The target is a FecR protein domain-containing protein from Acetobacter.

Target sequence: MPEKMHDHFVMRHRGRQAPQQYVWNGNRVTVDARSGAYFSSSKTKNIMQVADGRIGMEIQRNQTWISAGALKLAGKNANFDIKLQGQTVILSLYAGTMNWLREAQHHAITSPQVFHFSKRKSDSSELIKSHPLTGDASLVQQAWRNGQIILNNSTLQAAVEEFNQYSDTQCLISSNSLNQRKISGSFDLLKIKDFAQAVSFLLGCKTKYEKGKIVFYV

Starting minibinder sequence: MSRREIEEGIFEVREILREFEKNGSPEPFSFEVGDFEIEFGKGSRSKTVREILEALLRWLENRL

Every structure and effect described here is computed from a prediction of how the two proteins meet, and none is measured.

## Trial 1: R45T

R45T, in a binder loop, ranks lower than the starting design. The arginine forms a salt bridge with target D7, lies against H6 and hydrogen bonds to N25. Threonine still hydrogen bonds to D7 but gives up the rest, which suggests that this site favors a long, positively charged side chain. The starting design remains the incumbent.

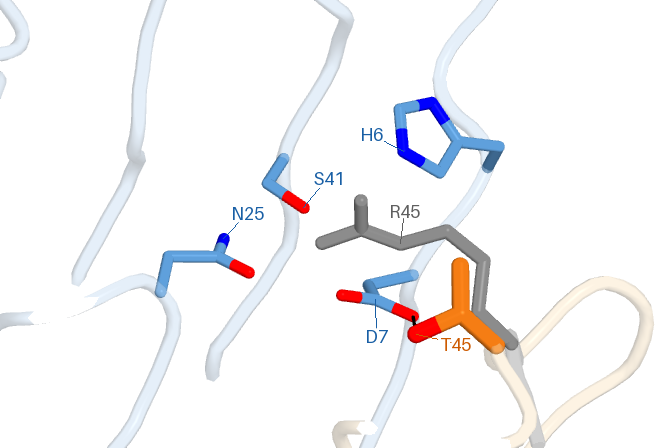
R45T is shown near target H6, D7 and N25, with the old side chain in gray, the new one in orange and target residues in blue. Here and below, any dashes link polar atoms that lie close in one sampled model; the text goes by what most predictions agree on, which may be fewer bonds.

## Trial 2: A55S

A55S, in the binder's second helix, scores above the incumbent. Like alanine, serine rests on target Y22, but it also touches V23 and hydrogen bonds to its backbone. Binder E51 gains contacts with target V23, W24 and N25, while a few others lapse, including binder E32's salt bridge to R14. The small hydroxyl probably helps fasten the helix to this target strand. S55 is carried forward.

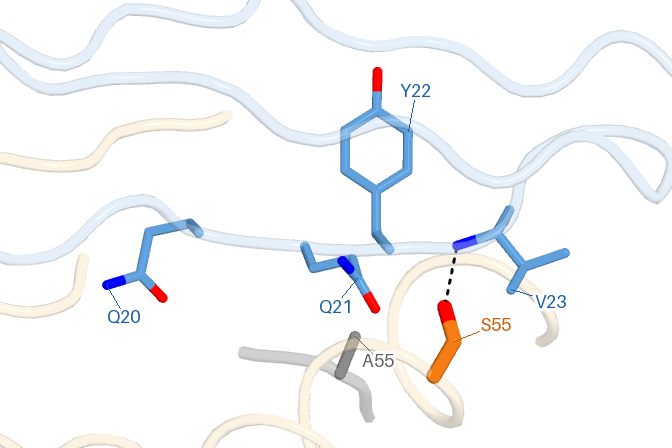
A55S is shown with target Q20, Q21, Y22 and V23.

## Trial 3: I38L

I38L, in the binder's second strand, is predicted to be tolerated, with no real change in rank. Isoleucine sits against target M11, whereas leucine only grazes F9, V10 and M11. Either hydrophobic shape appears adequate here, and the incumbent keeps I38.

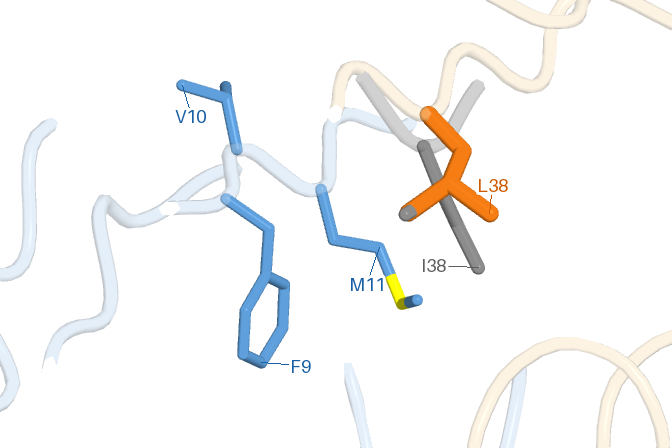
I38L is shown with target F9, V10 and M11.

## Trial 4: M1A, E39N, E51A

Together, M1A, E39N and E51A rank worse and are dropped. At the binder's N-terminus, alanine loses most of methionine's contact with target Q17. In the second strand, N39 keeps the backbone pairing with target V10 but cannot form glutamate's salt bridge to R12. In the second helix, A51 only brushes target V23, where glutamate lay against V23 and W24 and hydrogen bonded to the backbone of N25 and G26. Any of these losses could contribute.

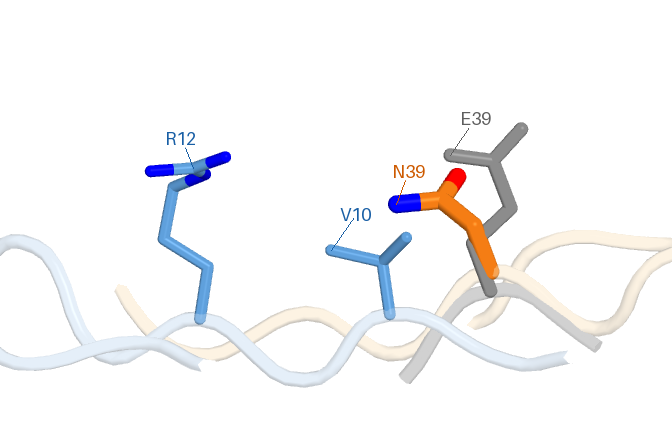
E39N is shown with target V10 and R12.

## Trial 5: D35M, S44H, E51F

The combination of D35M, S44H and E51F scores far below the incumbent. Binder loop residue M35 keeps its backbone bond with target R14 but loses its contacts with Q17. In another binder loop, H44 lacks serine's hydrogen bond to the target H8 backbone. F51 hardly reaches target V23 and has no polar group for the backbone of N25 and G26. Hydrogen bonds disappear at all three sites, so no single replacement can be blamed. None is kept.

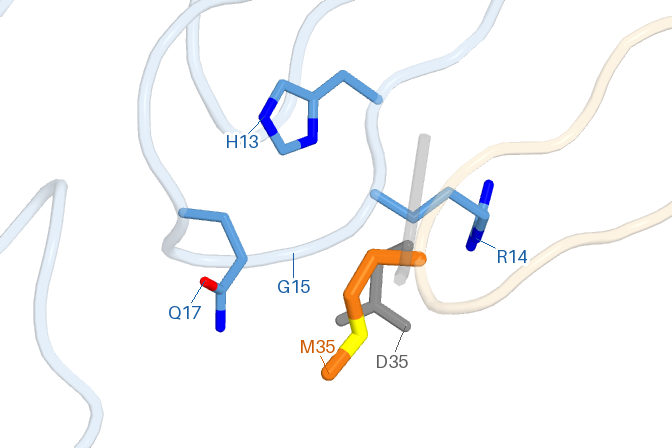
D35M is shown with target H13, R14, G15 and Q17.

## Trial 6: E51K

E51K alone is predicted to be damaging. Lysine makes no lasting contact with the target, so glutamate's hold on V23 through G26 is gone, and binder S55 no longer rests on V23. A carboxylate can accept hydrogen bonds from backbone NH groups, which lysine, alanine and phenylalanine side chains cannot do. That may be why all three lose their grip on this turn. E51 stays.

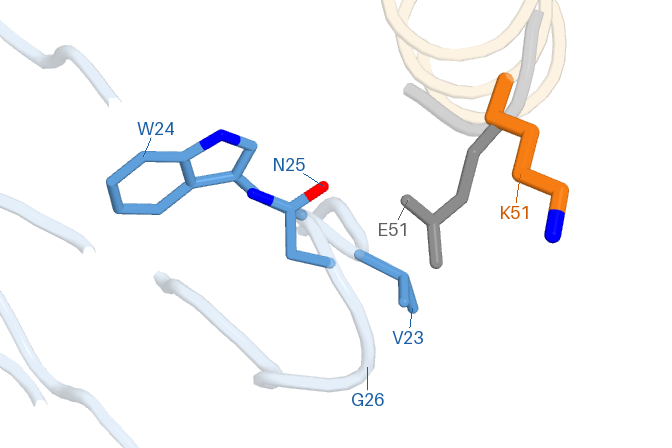
E51K is shown with target V23, W24, N25 and G26.

## Trial 7: E37L

With E37L, in the second strand, the design ranks level with the incumbent. Leucine gives up salt bridges to target R12 and R14 but preserves the backbone pairing with R12, and binder W59 gains a hydrogen bond to target Q20. The strand pairing seems to matter more at this position than the charge. The incumbent is unchanged.

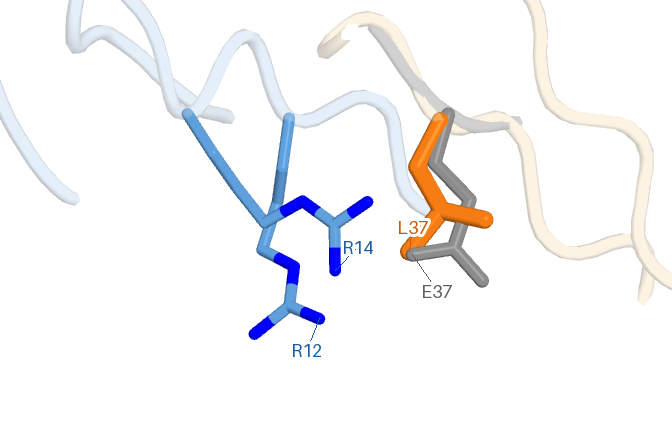
E37L is shown with target R12 and R14.

## Trial 8: W59N

W59N, late in the second helix, ranks higher. Tryptophan lies against target Q20 and Q21 and hydrogen bonds to the P19 backbone, while asparagine retains only the Q21 contact. Elsewhere, binder R45 settles against target D7. These contacts do not readily explain the gain, although a small amide may suit the polar glutamines better than a bulky ring. N59 joins the incumbent.

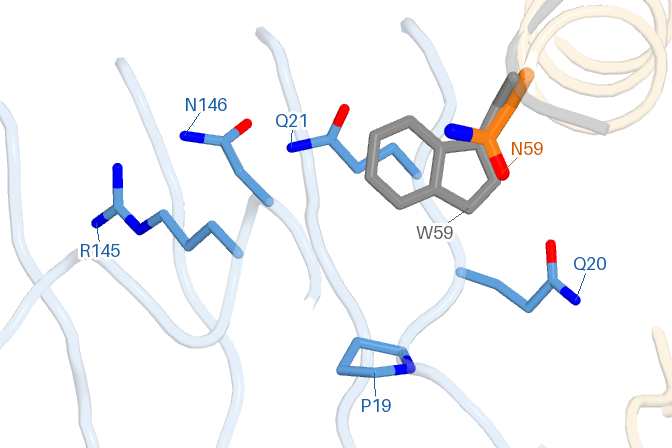
W59N is shown with target P19, Q20 and Q21.

## Trial 9: E5D, E32R, F40Y

E5D, E32R and F40Y together rank much lower and are discarded. In the binder's first helix and first strand, D5 and R32 lose only marginal contacts with target Q17 and R14, respectively. Y40, in the second strand, rests on target F9 just as phenylalanine does. The contacts leave so large a drop unexplained. A positive charge near R14 or a hydroxyl in a hydrophobic patch could be costly, but neither is tested alone.

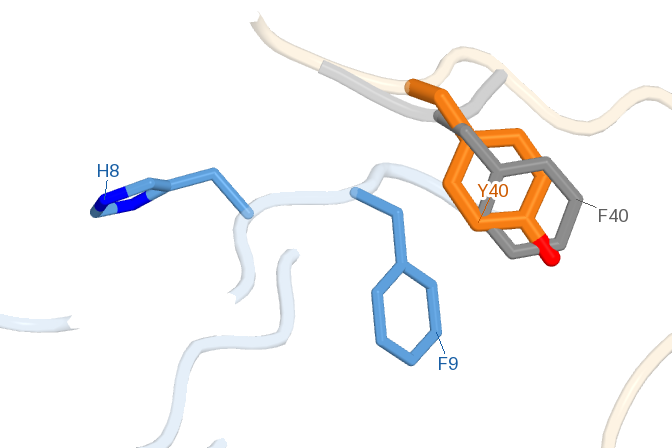
F40Y is shown with target H8 and F9.

## Trial 10: E39K, S44A, I52H

Combining E39K, S44A and I52H is predicted to be severely damaging. No reliable bound arrangement emerges, so the new contacts are unknown. In the incumbent, E39 forms a salt bridge with target R12, S44 hydrogen bonds to the H8 backbone, and I52, in the second helix, nestles against F9, Y22 and W24. Charge repulsion, a missing hydroxyl and a polar ring in an aromatic cluster are all plausible causes. The incumbent stands.

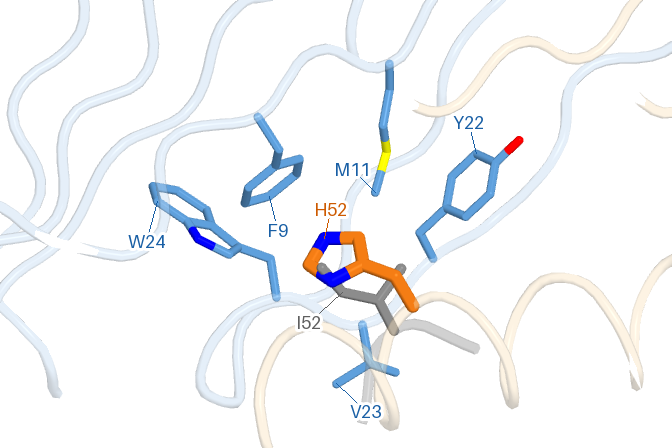
I52H is shown with target F9, M11, Y22, V23 and W24.

## Trial 11: E39D

E39D scores below the incumbent and is not kept. Aspartate preserves the negative charge and the backbone pairing with target V10, yet the salt bridge to R12 disappears, along with some contacts of binder D35 and F36. Being one carbon shorter, it probably cannot reach the arginine. A need for both length and negative charge would also fit the earlier asparagine and lysine variants, though those came with other replacements.

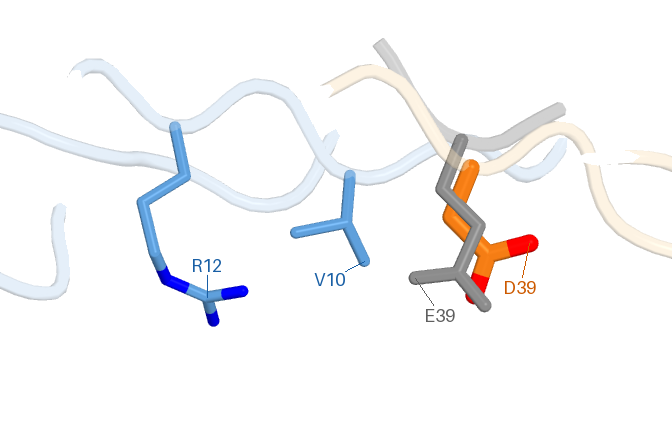
E39D is shown with target V10 and R12.

## Trial 12: E37I

E37I leaves the ranking essentially where it is. Isoleucine keeps the backbone pairing with target R12 and leans on R14, in place of salt bridges to both. As with leucine, the result suggests that charge is dispensable at this strand position. With nothing gained, the incumbent retains E37.

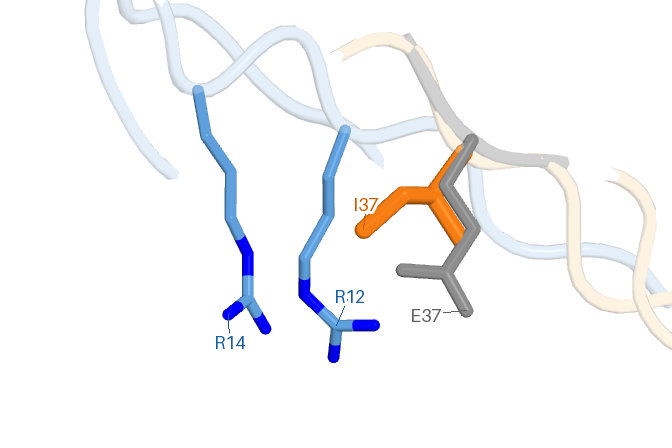
E37I is shown with target R12 and R14.

## Trial 13: M1F, I52A, R63Q

A design carrying M1F, I52A and R63Q ranks worse. Binder F1 makes fuller contact with target Q17 and Q20, and Q63, at the end of the second helix, hydrogen bonds to Q20 where arginine bonded to the P19 backbone. A52 only skims target F9, Y22 and V23, losing isoleucine's close fit against the aromatic rings. That loss is a likely contributor, but it is not isolated. All three are dropped.

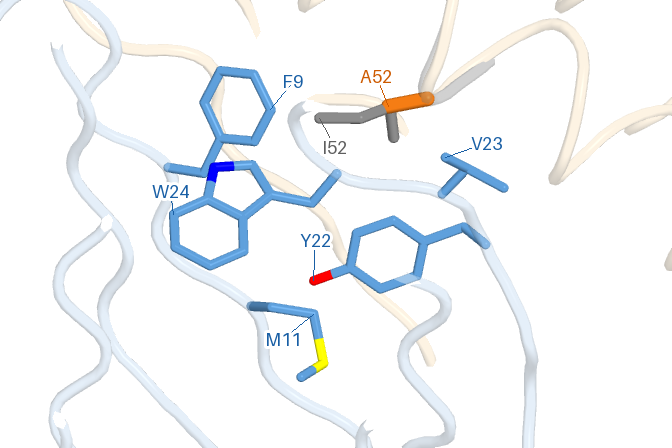
I52A is shown with target F9, M11, Y22, V23 and W24.

## Trial 14: E12R, F36I, G41K

E12R, F36I and G41K are predicted to be advantageous as a set. Binder position 12, in the first helix, has no persistent target contact before or after. In the second strand, I36 keeps phenylalanine's contacts with target H13 and Q20, gives up M11 and V31, and adds Q17. Loop residue K41 preserves glycine's backbone pairing with target H8 and lays its long side chain against H8 and Y38 of the target. Binder N59 also gains a hydrogen bond to target Q20. The credit cannot be divided, and all three are carried forward.

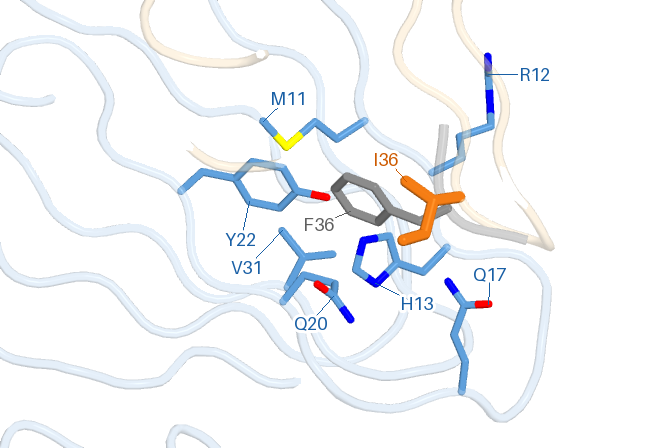
F36I is shown with target M11, H13, Q17, Q20 and V31.

## Trial 15: L56Q

L56Q, in the second helix, ranks better and enters the incumbent. Leucine scarcely meets target Y22, whereas glutamine lies against it and hydrogen bonds to both Y22 and Q20. Binder N59 regains contact with target Q21, while K41 lets go of target Y38. The amide probably helps by supplying partners for two polar side chains that leucine cannot satisfy.

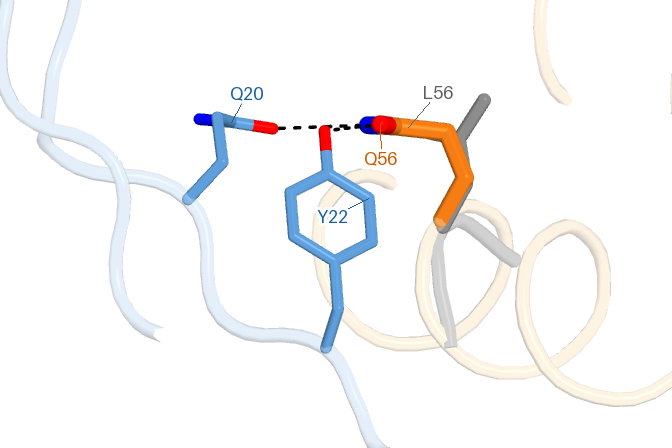
L56Q is shown with target Q20 and Y22.

## Trial 16: S46A

S46A, at the start of the second helix, scores on a par with the incumbent. Neither side chain makes sustained contact with the target, which fits the neutral result. Neighboring binder R45 trades its packing against target D7 for a backbone bond with H6. S46 is retained.

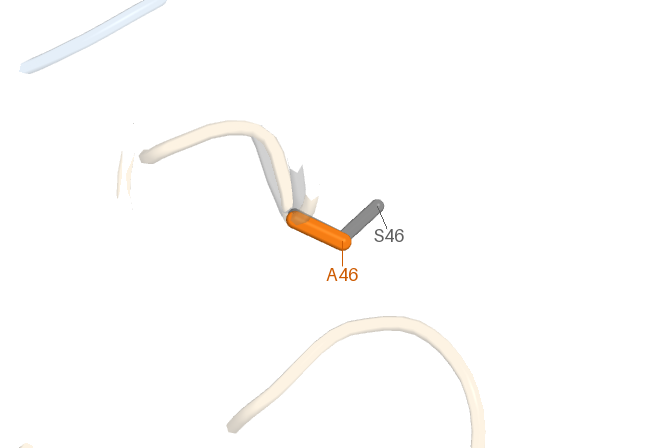
S46A is shown on the binder, with no target residue close enough to be drawn.

## The resulting design

The best design is the incumbent from trial 15, which carries E12R, F36I, G41K, A55S, L56Q and W59N. It ranks far above the starting design, and its interface is predicted with confidence.

Final sequence: MSRREIEEGIFRVREILREFEKNGSPEPFSFEVGDIEIEFKKGSRSKTVREILESQLRNLENRL

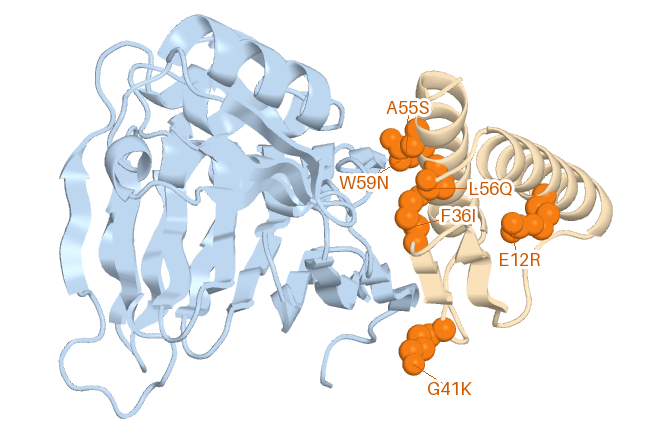
The final complex is shown with the target in pale blue, the binder in pale orange and the side chains that differ from the start as orange spheres.

## What this target wants from a binder

The predictions favor a binder that pairs with a target strand and lays a helix alongside. Binder positions 35, 37, 39 and 41 make backbone hydrogen bonds with target R14, R12, V10 and H8. Position 37 accepts glutamate, leucine or isoleucine. Position 39 prefers glutamate to aspartate, although its salt bridge to R12 is not evident in the final model.

Hydrophobic binder residues I38, F40 and I52 cover target F9, M11, Y22 and W24, with leucine tolerated at 38. Beside them, the predictions favor arginine at 45 for target D7 and glutamate at 51 for the turn around N25. Binder S44 and T48 add hydrogen bonds to target H8 and D7. Along target Q20 to V23, the helix fares better with polar side chains: serine at 55, glutamine at 56 and asparagine at 59. I36 and K41 are favored only as part of a set with binder R12.

The replacements to avoid, by these predictions, are threonine at 45, aspartate at 39 and lysine at 51. Shrinking I52 or making it polar, removing the hydroxyl at 44, and introducing Y40 or R32 also warrant caution, though each is seen only alongside other replacements.